A binder for this type II toxin-antitoxin system PemK/MazF family toxin, from Chloroflexota, has two kinds of chemistry to satisfy. The site offers a strand edge whose backbone can form hydrogen bonds, flanked by nonpolar side chains, with charged groups nearby. Covering the nonpolar surface must not leave the polar groups cut off from water without a partner. Every structure and outcome here is predicted by computation, and none is measured.

Target sequence: MSPRPWHPQRGEVVLVRFPFLEIGGWVRVKPRPAVVVSGPVIHEQTADVLIAAISSRPTSRPLPTDYQIPYDTPEARAAGLKKTSWVKASNLATVPRAAVARRLGHLTAGGLRTVDDRLRLALGLG

Starting minibinder, 74 residues: EEEEDDDDDDDIRRRARRKLRRILRYLGLRRDDVRYRIVPVRLRKIGGDTYYYLTIIINVNGNPIYIIIIIRAQ

Here is the predicted structure of the unmutated complex.
Amino acid sequence: MSPRPWHPQRGEVVLVRFPFLEIGGWVRVKPRPAVVVSGPVIHEQTADVLIAAISSRPTSRPLPTDYQIPYDTPEARAAGLKKTSWVKASNLATVPRAAVARRLGHLTAGGLRTVDDRLRLALGLG
Amino acid sequence: EEEEDDDDDDDIRRRARRKLRRILRYLGLRRDDVRYRIVPVRLRKIGGDTYYYLTIIINVNGNPIYIIIIIRAQ
């Protein structure tokens, strides 16, 4: 069986390399998890992927748009997440497809529907 | 009234606005219904390539939404 490069698909959880400003003024790329929220319209017409950031750092000020994925649940395991994590629907990025380093897993269908609702809430869509 | 930035910065801003329009359309947001601010471009190197990224801050009902646009230089 030949391995094939995978293409990001909506609902997949991926590691994405983002440039970060480091001490000393030069940049070290640090991979961060994110969920793909763009679909074929974007992927067929551009070289970009729209993602929502995933954070494992608890916040004292949670947003109603955050979607928590607790550690050691079926969804966390399907998503390849090793810590309690939050999908930050208010923190989006358009990244080049080449910046997607690898796939960690995917959300469940129910989890992706929840993320869709949180995106609509964050963007003020009914 | 002030002189424009360097040629690369002008090109990067134009490409970023084009991507922003496409993303807003994909998300169902009308340009006339959103107010946004572009936070300055940052230059980064990844694997021998140079990337610019811009943070777009959109206010929706008093809450900020952050959209990061990443553009490969050249």

The binder's fourth strand pairs with the target edge, using the backbones of Y66, I68 and I70 to bond with target S90, L92 and T94. Its helix lies over target I42, L50 and L123, and binder K19 forms a salt bridge with target D48. Each candidate is compared with the working design, the best so far, and its swaps are kept only if it improves on that design.

The first candidate, I23→V, is computed to be neutral. Either side chain at this helix position rests against target L50, so the extra carbon of isoleucine seems dispensable. Binder Y53 also loses contact with target P19, at no evident cost.

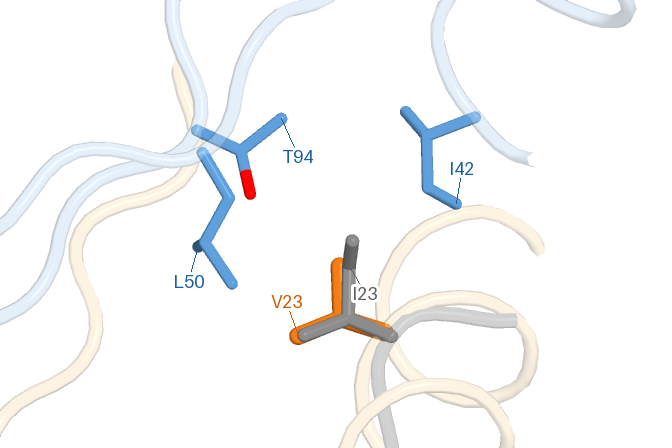
Binder I23→V near target I42, L50 and T94, with the old side chain gray, the new one orange and target residues blue. These views use one predicted model apiece and draw its polar contacts as dashes; the text goes by what most predictions agree on, which may be fewer bonds.

Y26→H/G28→V is computed to be unfavorable. From the helix, Y26 hydrogen-bonds to the backbone of target V37 and G39 and lies against S38, I42 and L50, while G28, in the following loop, grazes target L125. The variant cannot be placed reliably. Histidine may be too short to replace tyrosine, or valine may strain a turn suited to glycine.

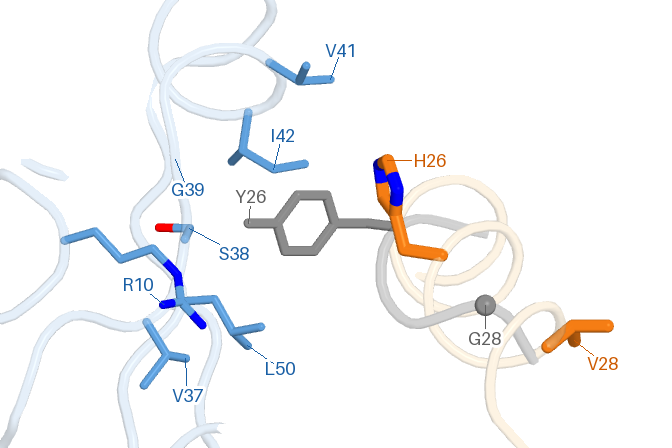
Y26→H/G28→V, overlaid on the earlier pose, near target V37, G39, I42 and L50.

R44→K makes little computed difference. On the second strand, arginine leans on target P19, whereas lysine only brushes target V29. Both are long and positive, and neither appears to fit this nonpolar patch better than the other.

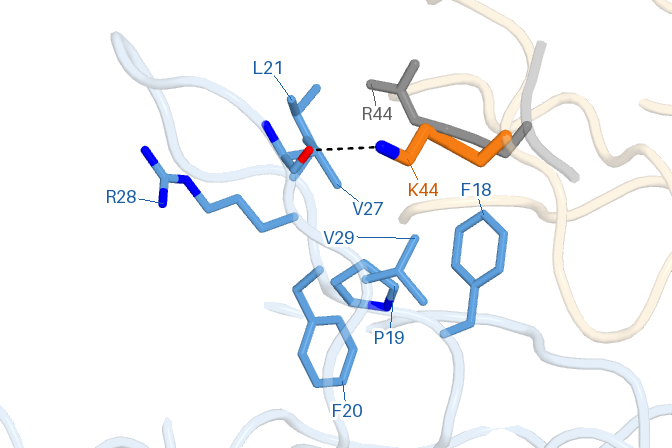
R44→K beside target P19, V27 and V29.

On the same strand, R42→I is computed to be unfavorable. The arginine has no persistent target contact, yet the variant has no dependable binding pose. The contacts do not explain the loss.

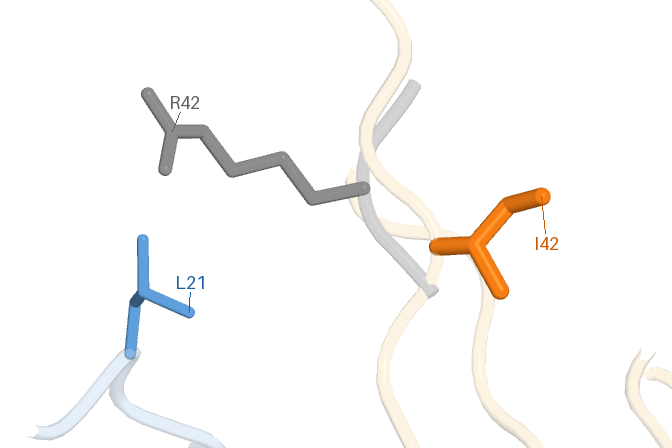
R42→I, overlaid on the earlier pose, near target L21.

The computed effect of Y51→I/Y53→L is unfavorable. On the third strand, Y51 skims target P96 and Y53 rests on target P19; with both replaced, the binder's placement is uncertain. Aromatic faces often stack well on proline, which may matter here, although the two swaps cannot be separated.

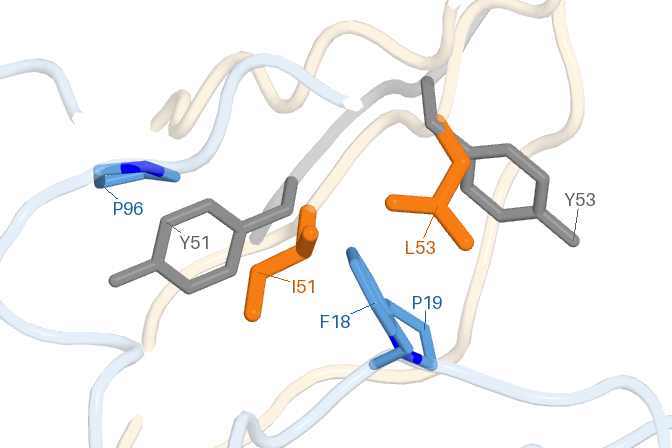
Y51→I/Y53→L, overlaid on the earlier pose, near target F18, P19 and P96.

I65→V is computed to be favorable and enters the working design. At this fourth-strand position, valine meets the same target residues as isoleucine: S90, A122 and L123. The smaller branched side chain may settle more easily beside the paired strands, though the unchanged contacts cannot establish that.

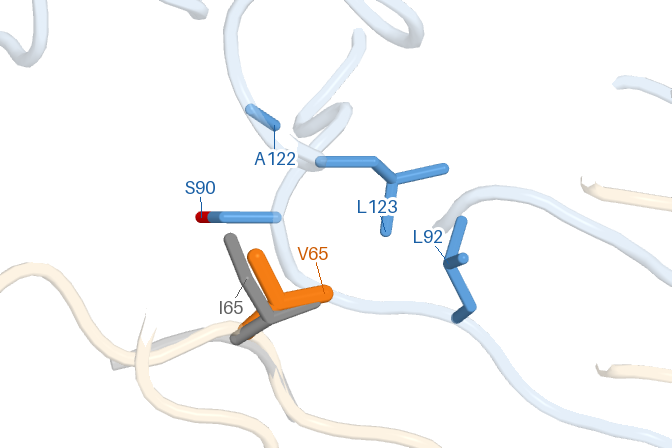
I65→V among target S90, L92, A122 and L123.

For V65→L/I68→R, the prediction is unfavorable. L65 touches target L92 in place of A122. R68 retains the strand pairing and adds a hydrogen bond to target N91. A new hydrogen bond need not bring a net gain: stripping water from arginine, or accommodating leucine, may cost more.

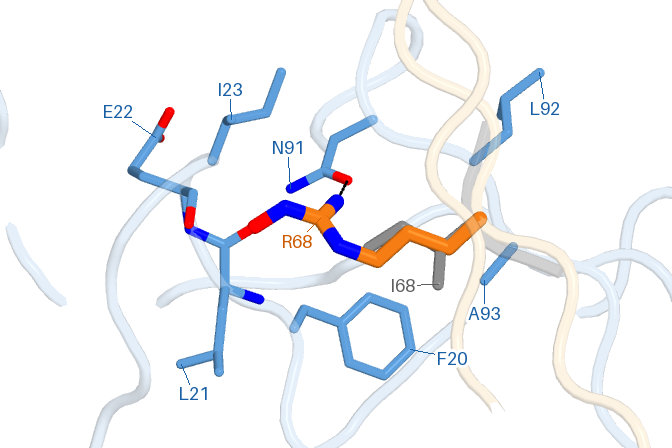
I68→R near target L21, N91, L92 and A93.

E1→N is computed to be neutral. Neither residue at the binder's amino terminus engages the target steadily. Elsewhere, binder I23 gains contact with target T94 and binder I68 with target L21, without a clear benefit.

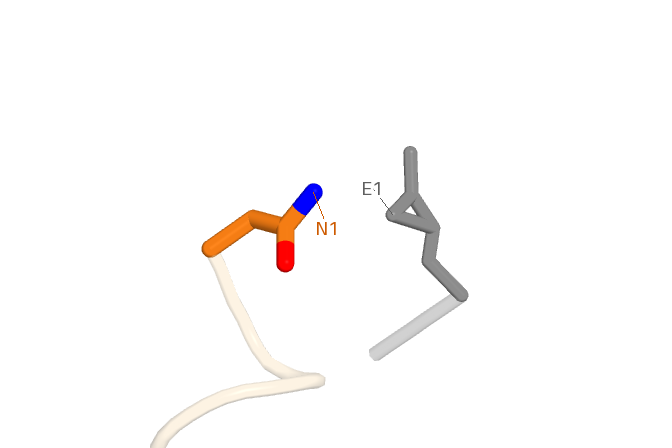
E1→N, with the old binder overlaid on the new pose and no target residue near enough to draw.

With I68→T, the computed result is essentially unchanged. Threonine keeps the backbone bonds to target L92 and T94 and the contact with A93, and gains a further hydrogen bond to T94. Like isoleucine, it branches at the beta carbon and suits a strand, which may make the two interchangeable here.

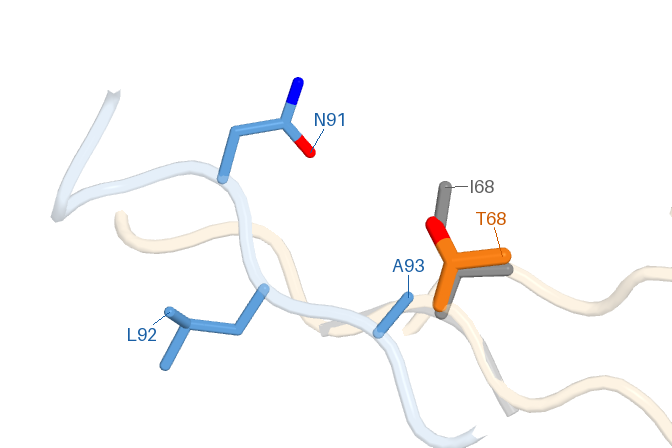
I68→T beside target N91, L92 and A93.

Y53→F/I68→T is also computed to be neutral. In the working design, Y53 now touches target P19, F20 and L21 and hydrogen-bonds to their backbone. Phenylalanine keeps only the P19 contact, while T68 preserves the strand pairing. The tyrosine hydroxyl therefore seems to add little, perhaps because its bonds merely replace those to water.

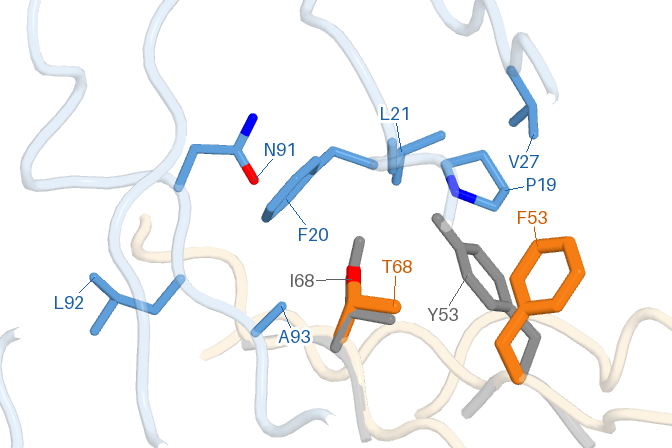
Y53→F/I68→T near target P19, F20, L21, L92 and A93.

R44→F/I68→T is computed to be strongly favorable, and both swaps are carried forward. R44 has no steady partner in the preceding model, but phenylalanine covers target P19, V27 and V29. T68 adds contact with target F18, binder R42 now reaches target L21 and V27, and binder I23 meets target T94. Since I68→T alone is neutral, the gain most likely comes from laying a nonpolar ring on a nonpolar patch, though the swaps could cooperate.

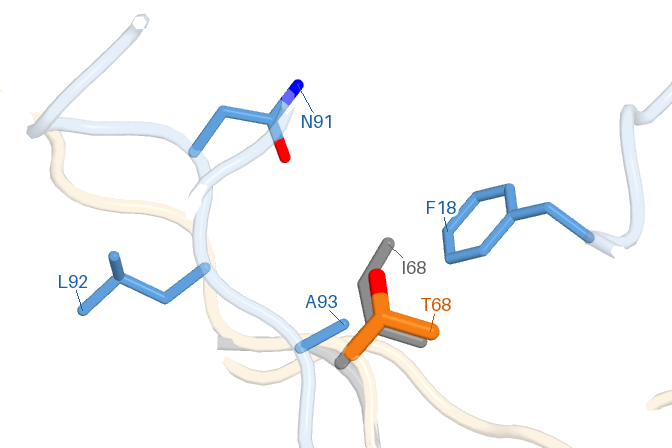
I68→T near target F18, N91, L92 and A93.

The candidate R22→Q/V65→Y is computed to be strongly unfavorable. In the working design, helix residue R22 lies along target I42 and T46, and V65 fits against target S90, A122 and L123. The variant yields no trustworthy pose. Tyrosine may crowd a site where valine outperforms isoleucine, but losing the long arginine could also contribute.

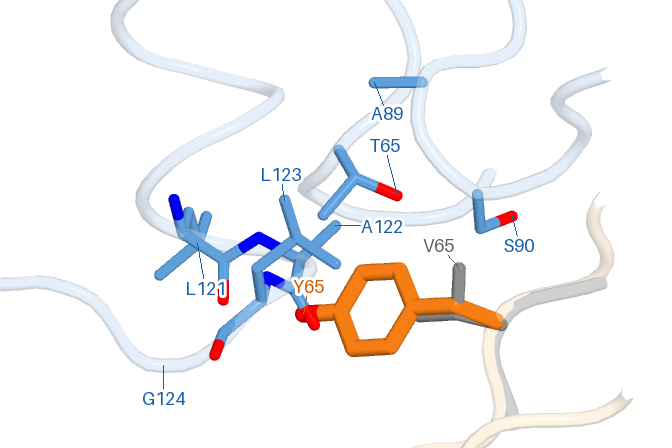
V65→Y, overlaid on the earlier pose, near target S90, A122 and L123.

I46→N/I70→T gives an unfavorable prediction. Second-strand I46 now rests on target R17 and A99, which asparagine hardly reaches. T70 still bonds to target T94 and touches P96, but gives up isoleucine's contacts with target F18, P19 and V95. Binder R42 and F44 also lose target V27, and binder T68 loses target F18. Together, the polar replacements appear to loosen a connected nonpolar cluster.

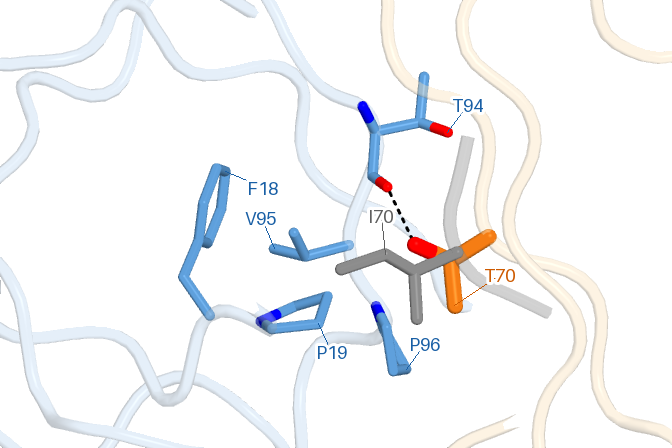
I70→T among target F18, P19, T94, V95 and P96.

L43→I/F44→R is computed to be unfavorable. Position 43 loses only a faint contact with target V27, while the restored arginine leaves the patch that F44 covers and just grazes target W26. Neighboring contacts rearrange, with binder I46 moving from target R17 and A99 to F18. Loss of the ring is the likelier cause, given the gain that accompanies its introduction.

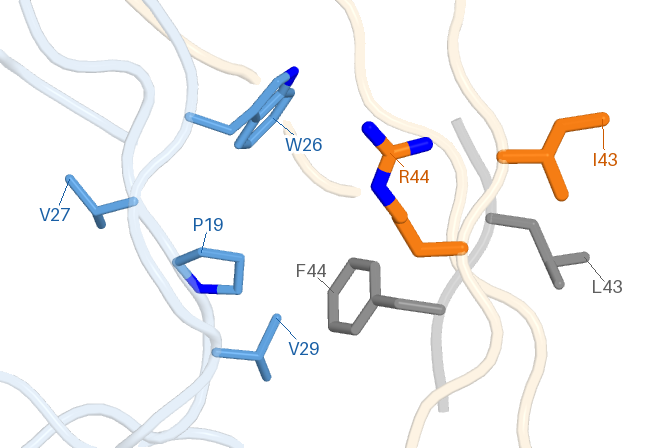
L43→I/F44→R near target P19, W26, V27 and V29.

G47→D/V60→I is computed to be favorable, so both swaps join the working design. Loop residue G47 has no lasting target contact, whereas aspartate forms a salt bridge with target R17. On the third strand, I60 meets target L123 as valine does, but offers more nonpolar surface. Charge pairing, fuller packing or both could account for the improvement.

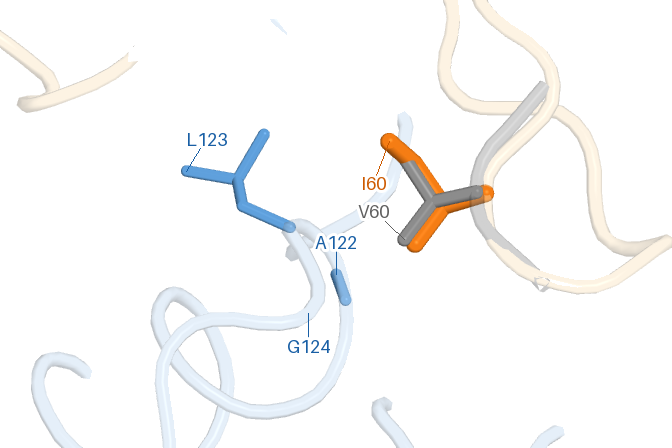
V60→I beside target A122, L123 and G124.

For F44→W/I67→K, the computed outcome is strongly unfavorable. F44 sits on target P19, V27 and V29, and fourth-strand I67 lightly touches target L92; the variant has no reliable placement. Tryptophan may be too bulky, or lysine may bring an unpaired charge into nonpolar surroundings.

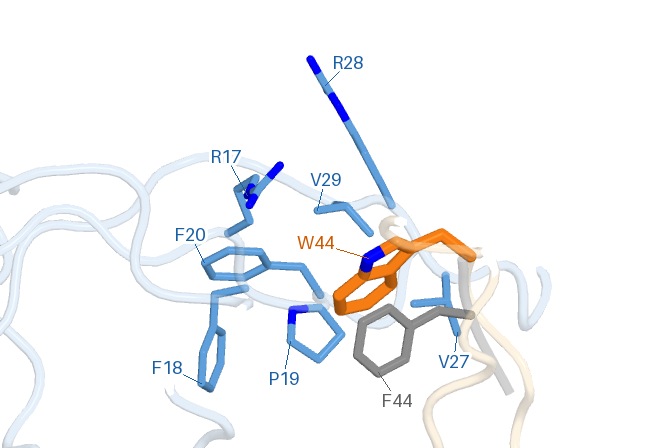
F44→W, overlaid on the earlier pose, near target P19, V27 and V29.

I46→L/I70→F is computed to be neutral. L46 keeps target R17 and A99, and F70 keeps target F18, P19, V95 and P96 along with the backbone bond to T94. In contrast to the polar pair tried here, these residues suggest that nonpolar character matters more than exact shape.

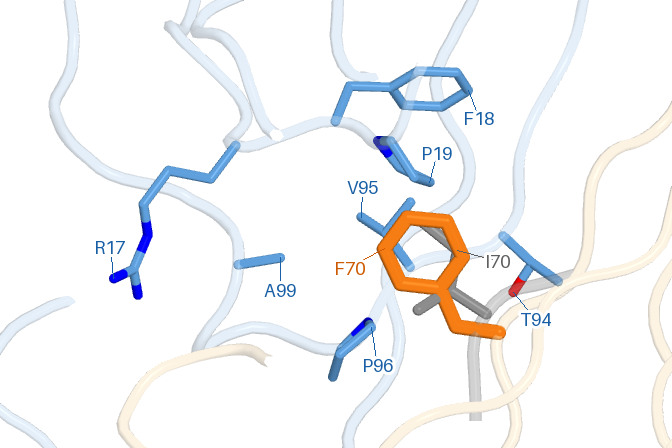
I70→F among target F18, P19, T94, V95 and P96.

F44→I/Y66→W is computed to be strongly unfavorable. Isoleucine reaches target P19 and V27 but misses V29, while W66 retains the backbone bonds to target S90 and L92. Poorer coverage at position 44 is a plausible cause, although an effect of the larger tryptophan cannot be excluded.

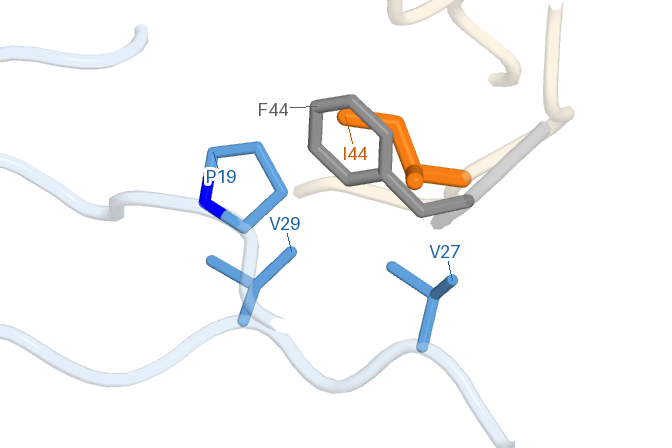
F44→I near target P19, V27 and V29.

The prediction for F44→I/I69→T is likewise strongly unfavorable. I44 keeps only target P19, and fourth-strand T69 turns a slight contact with target T94 into a hydrogen bond. Binder I46, Y51 and I70 lose target R17, P96 and P19, respectively. The swap shared with the previous candidate suggests that isoleucine cannot replace the broad ring, though it is never tested alone.

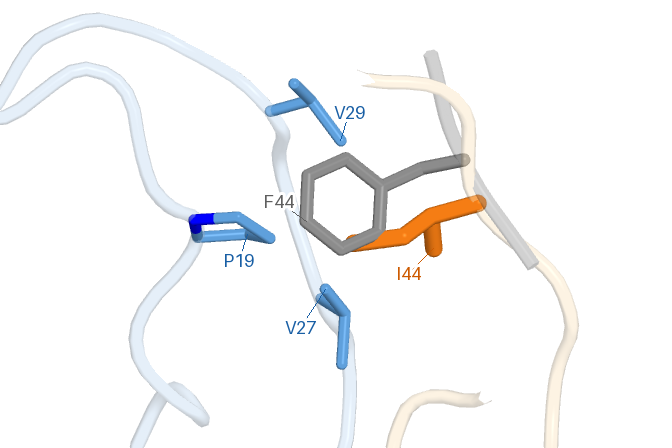
F44→I beside target P19, V27 and V29.

The best design overall carries R44→F/G47→D/V60→I/I65→V/I68→T. It is computed to be far more favorable than the start, and its interface is predicted with confidence.

Final sequence: EEEEDDDDDDDIRRRARRKLRRILRYLGLRRDDVRYRIVPVRLFKIDGDTYYYLTIIININGNPVYITIIIRAQ

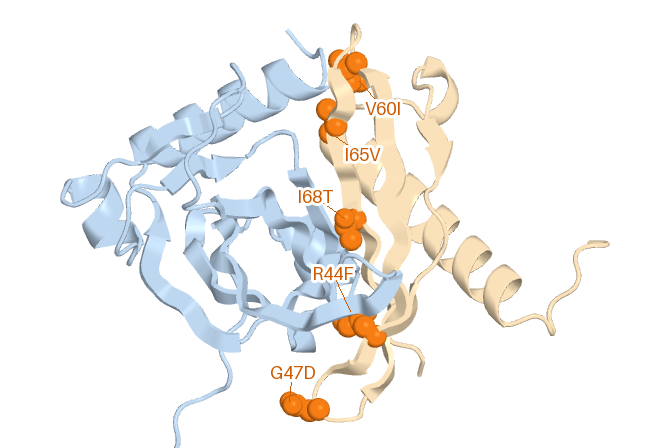
The final complex, with the target pale blue, the binder pale orange and side chains that differ from the start as orange spheres.

The predictions favor a binder that pairs its backbone at positions 66, 68 and 70 with target S90, L92 and T94, then covers the nonpolar surface on both sides. The clearest side-chain preference is phenylalanine at 44, over target P19, V27 and V29. Compact valine suits 65, isoleucine or threonine serves at 68, and sizable nonpolar residues suit 46 and 70. Aspartate at 47, facing target R17, is favored together with isoleucine at 60, against target L123. The best model also retains the helix contacts, including binder Y26 bonded to the target backbone and binder K19 paired with target D48, as well as R42 and the rings at 51 and 53.

The predictions discourage isoleucine at 42 and, with the caution that these swaps come in pairs, replacing F44, enlarging 65, making 46 and 70 polar, placing positive charge at 67 or 68, removing both rings at 51 and 53, or altering Y26 and G28 together. On this surface, they reward well-fitted nonpolar coverage more consistently than added hydrogen bonds.